Designing a nanobody against a DUF1934 protein

On the strands and loops of this site, aromatic and other oily side chains lie among charged ones. A binder has to cover the oily surface without stranding a charge or a hydrogen-bonding group away from water. The target is a DUF1934 domain-containing protein from Eubacteriales, possibly one domain of it, and the binder is a 115-residue nanobody.

Target sequence: MEKILIEIKGTQRYGKDTDVTELTTFGTIRDDGVAYIIRYKEELEEPEESVTVTVRVNKDESAVEMTRSGRSHASLLIERSKRHLCNYGTEFGNMLMGVYGRDIEADIENGRFDFEYDIDFNGAVASQNKVRLSFYKTAQ

Starting nanobody: QVQLVESGGGLVQAGGSLRLSCAASGFDIEVLPTAWYRQAPGKEREWVAAILNPDGDIKYADSVKGRFTISRDNAKNTVYLQMNSLKPEDTAVYYCYVFPFRDYWGQGTQVTVSA

All structures and binding changes here are computed predictions, with no measurement to confirm them. Numbering runs sequentially along each chain, with no antibody scheme. Mutations are always in the binder, and each mutant is built from and compared with the reference, the best design so far.

1. Problem: Which direction does binding move with F27S/V31F? Solution: Downward, by prediction. In the reference, these CDR1 residues rest against target Y14 and A126, respectively. Serine removes an aromatic ring, while phenylalanine adds one where a small side chain sat. The mutant cannot be placed reliably on the target, and either mutation could be responsible.

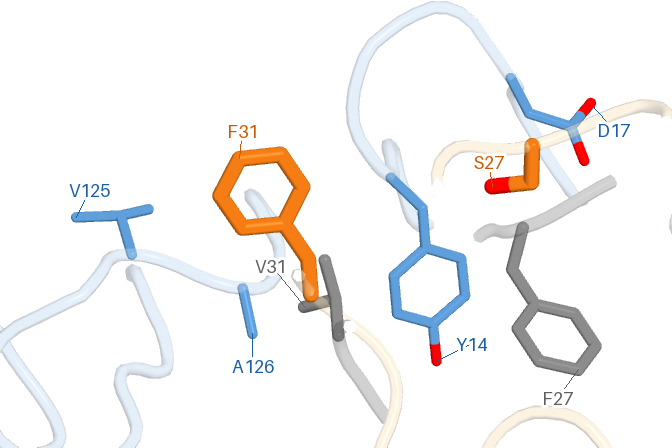
F27S/V31F with target Y14, D17, V125 and A126; in the close-ups, old side chains are gray, new ones orange and target residues blue. Only one of the repeated predictions is pictured each time, with dashes for its possible hydrogen bonds; only those that persist from model to model count as bonds in the text.

2. Problem: Would L32D hurt how this binder sticks to the target? Solution: Yes, it is predicted to hurt. L32 in CDR1 lies against target A126, and with aspartate no dependable binding mode emerges. An alanine methyl offers a carboxylate nothing in exchange for lost water, so this position probably needs a nonpolar side chain.

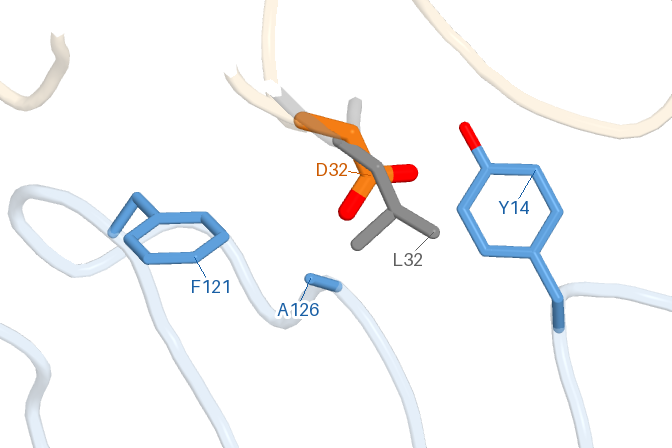
L32D with target Y14, F121 and A126.

3. Problem: Is A50G/F99K worth making? Solution: Probably not; binding is predicted to fall. A50 in CDR2 touches target F92, and F99 in CDR3 nestles among target Y88, T90, F92 and M95. The mutant's placement is uncertain. Losing a methyl and bringing a charge to a largely oily patch are both plausible costs.

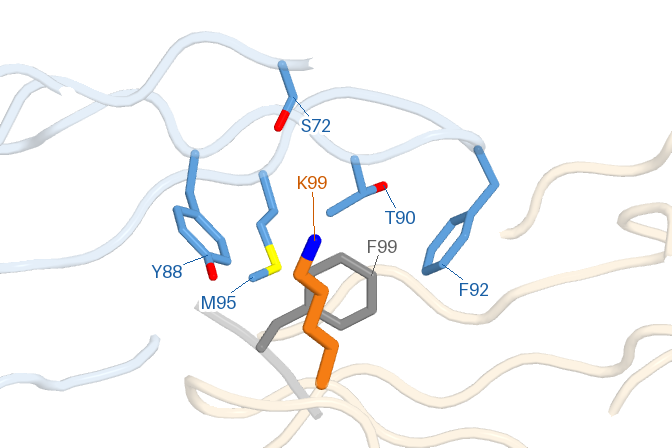
F99K with target Y88, T90, F92 and M95.

4. Problem: Which way does binding go with P33S/F99I/P100S? Solution: Down, in the model. P33 in CDR1 meets target M95 and F121, while P100, next to F99 in CDR3, meets target Y88, M97 and F121. No convincing complex forms. The serines may loosen both loops and isoleucine lacks F99's flat face, but these effects cannot be separated.

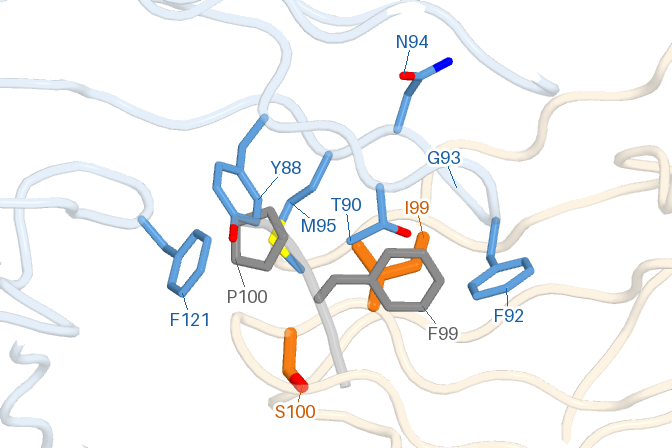
F99I and P100S with target Y88, F92, M95 and F121.

5. Problem: Would N53P weaken the binder's hold? Solution: No, it is predicted to help greatly. N53 in CDR2 only grazes target F121, whereas proline settles against it. A nonpolar ring likely suits that aromatic neighbour better than an amide does, and may also stiffen the loop. This mutant becomes the reference.

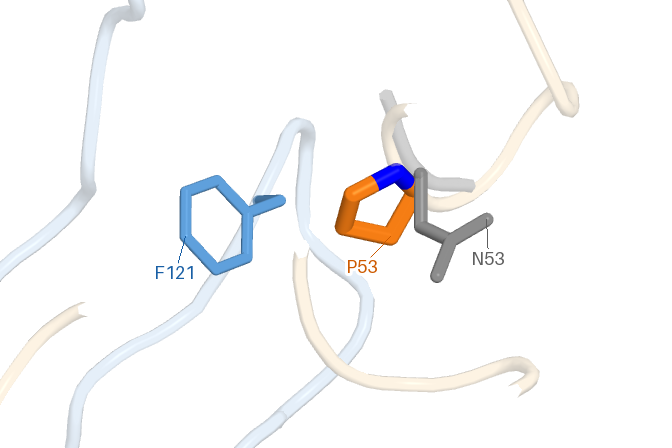
N53P with target F121.

6. Problem: Does P33V/F99W/R102N pay off? Solution: Probably not; a large loss of binding is predicted. In the reference, P33 lies on target M95 and F121, and CDR3's R102 on target T21. The mutant finds no trustworthy position. Valine and tryptophan keep the hydrophobic character, so shape may matter too, though shortening R102 could also explain the loss.

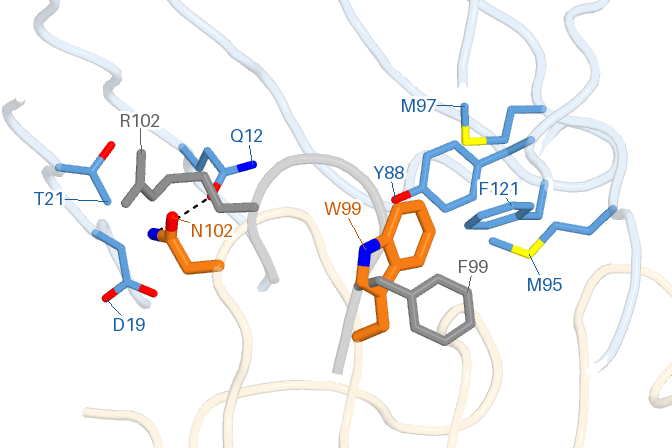
F99W and R102N with target D19, T21, Y88, M95 and F121.

7. Problem: Where does binding head with F27Y/P100H? Solution: Sharply downward, by prediction. Tyrosine adds a hydroxyl to the ring beside target Y14. Histidine puts a larger, polar ring where proline fits against target Y88, M97 and F121. Either could be disruptive, and the modelled complex is too uncertain to say which.

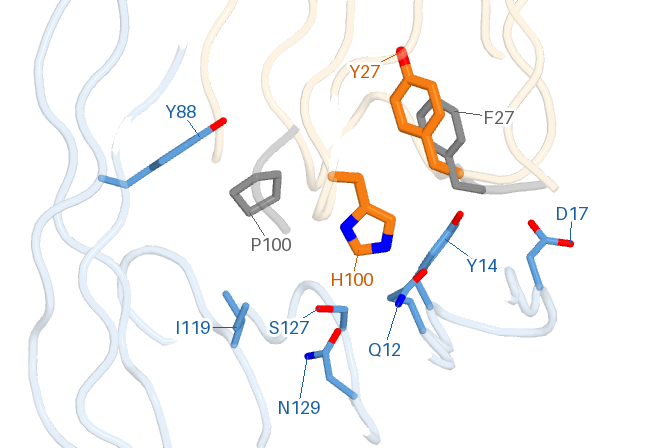
F27Y/P100H with target Y14, D17, Y88 and I119.

8. Problem: Would V31N hurt binding? Solution: Yes, a drop is expected. V31 in CDR1 now just brushes target F121 and A126; asparagine does the same and also skims target V125. An amide may be ill suited to these nonpolar neighbours. Farther off, framework Y37 and W105 lose close contact with target E91 and R71, respectively, which the local change does not explain.

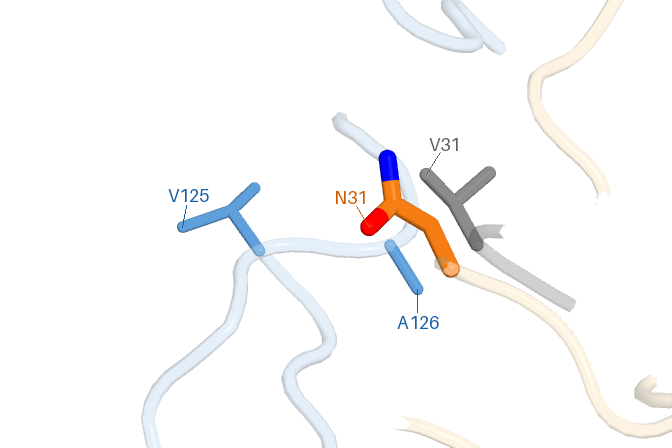
V31N with target V125 and A126.

9. Problem: Is Y104H worth a try? Solution: Probably not; predicted binding falls. Y104 in CDR3 hydrogen-bonds to target Q12 and D19, while histidine, perhaps too short, holds no lasting contact. The rest of the loop shifts. Binder F101 gains target Y14 but loses its backbone hydrogen bond to target R68, F99 and P100 leave target M95 and M97, and R102 reaches target E42 while nearing the like charge of R68.

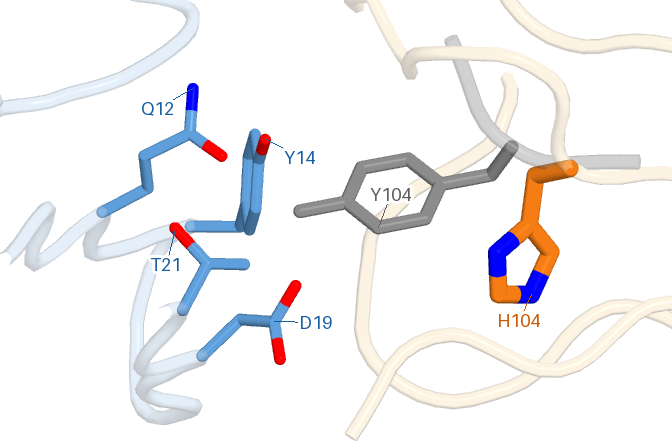
Y104H with target Q12, Y14, D19 and T21.

10. Problem: Which direction does binding move with D28Q/D103E? Solution: Upward, by prediction. D28 in CDR1 sits near target D17, another negative charge; neutral glutamine makes no persistent contact. In CDR3, D103 grazes target L44, and glutamate instead grazes target V51, S72 and Y88. Relief of repulsion is a plausible cause, though neither mutation is tested alone. Both join the reference.

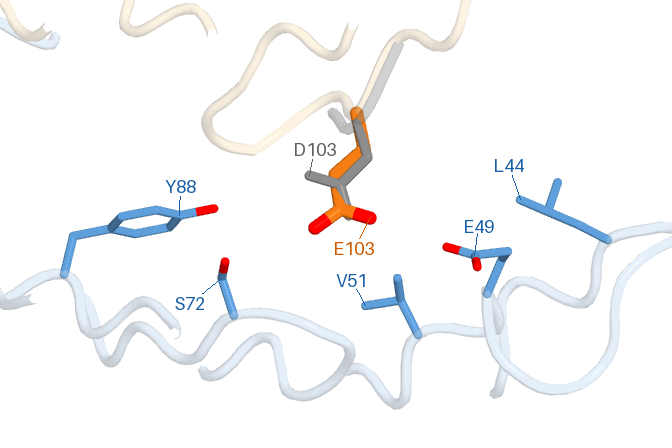
D103E with target L44, V51, S72 and Y88.

11. Problem: Would G26S/P100R loosen the binder's grip? Solution: Yes, predicted binding drops steeply. G26 in CDR1 lies at the fringe, near target Y14 and D17. Arginine brings a long, charged chain to P100's place among target Y88, M97 and F121, and no reliable complex results. Serine, histidine and arginine at 100 all accompany losses, suggesting that compact proline fits best, although each comes with other mutations.

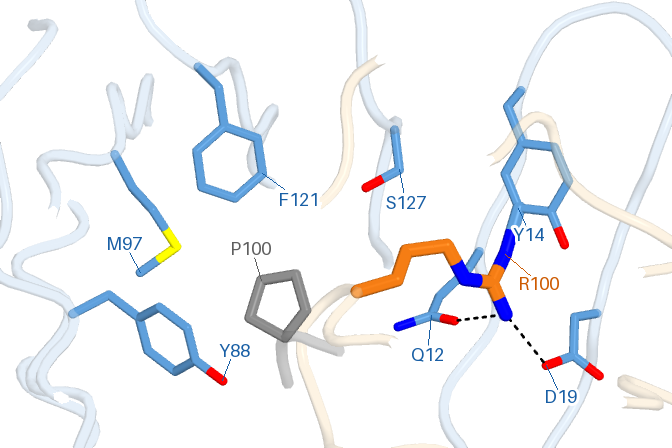
P100R with target Y88, M97 and F121.

12. Problem: Is A50G/Y97P worth making? Solution: Probably not; much weaker binding is predicted. Glycine gives up A50's contact with target F92, and proline loses the light touch of CDR3's Y97 on target S72 and Y88. Binder E103 gains a hydrogen bond to target S72, but F99, P100 and Y104 lose their holds on target M95, F121 and Y14, respectively. Proline may distort the base of the loop, though its share is unknown.

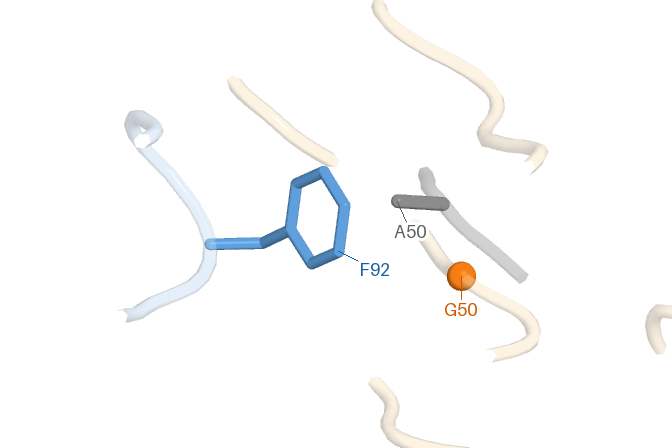
A50G with target F92.

13. Problem: Which way does binding go with L52V/F101S? Solution: Far downward, in the model. L52 in CDR2 spans target F92 and M95; valine reaches only M95. F101 in CDR3 lies among target R68, L76, M97 and I119, with a backbone hydrogen bond to R68, which serine merely skims. Binder K59 gains contact with target F92 as A35 loses it, and Y104's hydrogen bonds to target Y14 and D19 vanish. Both smaller side chains probably leave gaps.

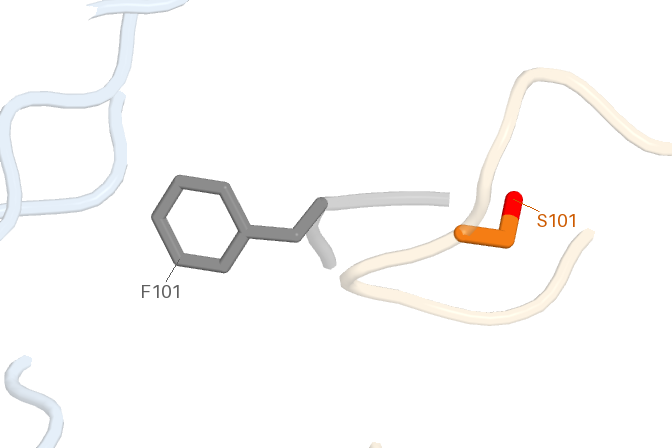
F101S, with the previous binder overlaid on the mutant's pose and no target residues drawn.

14. Problem: Would P33M/A50T hurt how the binder sticks? Solution: Yes, badly, by prediction. Both enlarge small residues, P33 against target M95 and F121 and A50 against target F92, and the mutant cannot be positioned with confidence. Every mutant changing either position loses ground, which hints at a close fit, but none changes one alone.

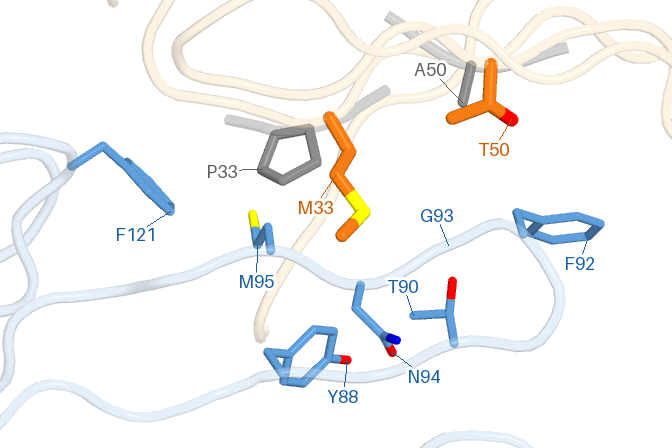
P33M/A50T with target F92, M95 and F121.

15. Problem: Does G26E/Y97K/R102K pay off? Solution: Probably not; binding is predicted to fall a long way. E26 makes a backbone-to-backbone hydrogen bond with target D17 but brings a like charge beside it. K97 has no stable contact. K102 keeps R102's salt bridge to target D19 while letting go of target T21. Binder V2, A35 and F99 lose target D19, F92 and T90, respectively, though K59 gains F92. Repulsion and lost packing may together outweigh the new bond.

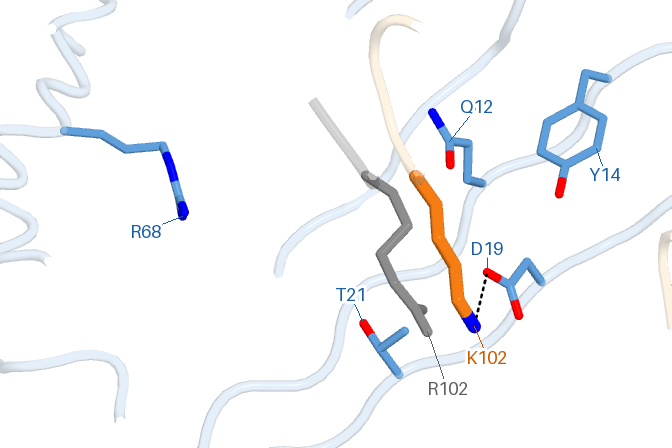
R102K with target D19, T21 and R68.

16. Problem: Which direction does binding move with F27M/K59R/F101W? Solution: Upward, by prediction. Methionine keeps CDR1's contact with target Y14. In CDR2, K59 only brushes target F92, whereas arginine hydrogen-bonds to its backbone. W101 keeps target R68, L76 and I119, trades M97 for M66, A74 and Y88, and adds hydrogen bonds to target Y117 and, through the backbone, Y88. Binder P100 leaves target M97 and F121, while P53 gains target M95. The larger indole seems to fill its pocket better, but no single mutation can be credited. All three are kept.

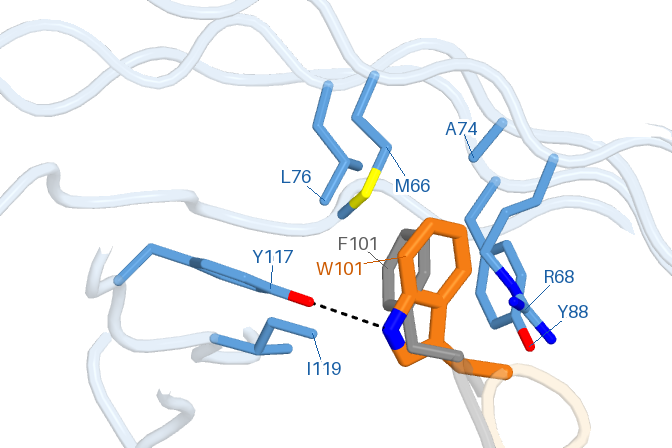
F101W with target M66, R68, A74, L76, Y88, Y117 and I119.

The best design overall is the start plus F27M/D28Q/N53P/K59R/F101W/D103E. It is predicted to bind far better than the start, with a confidently modelled interface.

Final nanobody: QVQLVESGGGLVQAGGSLRLSCAASGMQIEVLPTAWYRQAPGKEREWVAAILPPDGDIRYADSVKGRFTISRDNAKNTVYLQMNSLKPEDTAVYYCYVFPWREYWGQGTQVTVSA

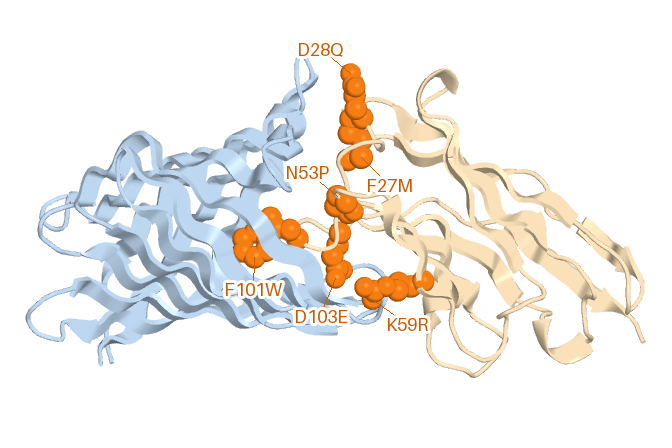
The final complex, with the target pale blue, the binder pale orange and side chains that differ from the start as orange spheres.

What does this target want? The predictions favor close nonpolar cover for target F92, M95 and F121, supplied by binder P33, A50, L52, P53, F99 and P100. In the final model, F99 has moved toward target I119 and F121, and P100 toward target T90 and F92. The clearest single gain is proline at binder 53. The models also prefer a large aromatic at binder 101 for the pocket around target L76 and I119, and nonpolar side chains at binder 27, 31 and 32, near target Y14 and A126.

Around this core, the predictions favor well-placed polar partners: binder Y104 for target Y14 and D19, R59 for the backbone of target F92, and framework Y37 and W47 for target E91. They argue against aspartate at binder 32, asparagine at 31 and histidine at 104. Less firmly, because the mutations come in groups, they discourage acidic residues near target D17, shrinking binder 52 or 101, and replacing binder P33, A50, Y97, F99 or P100.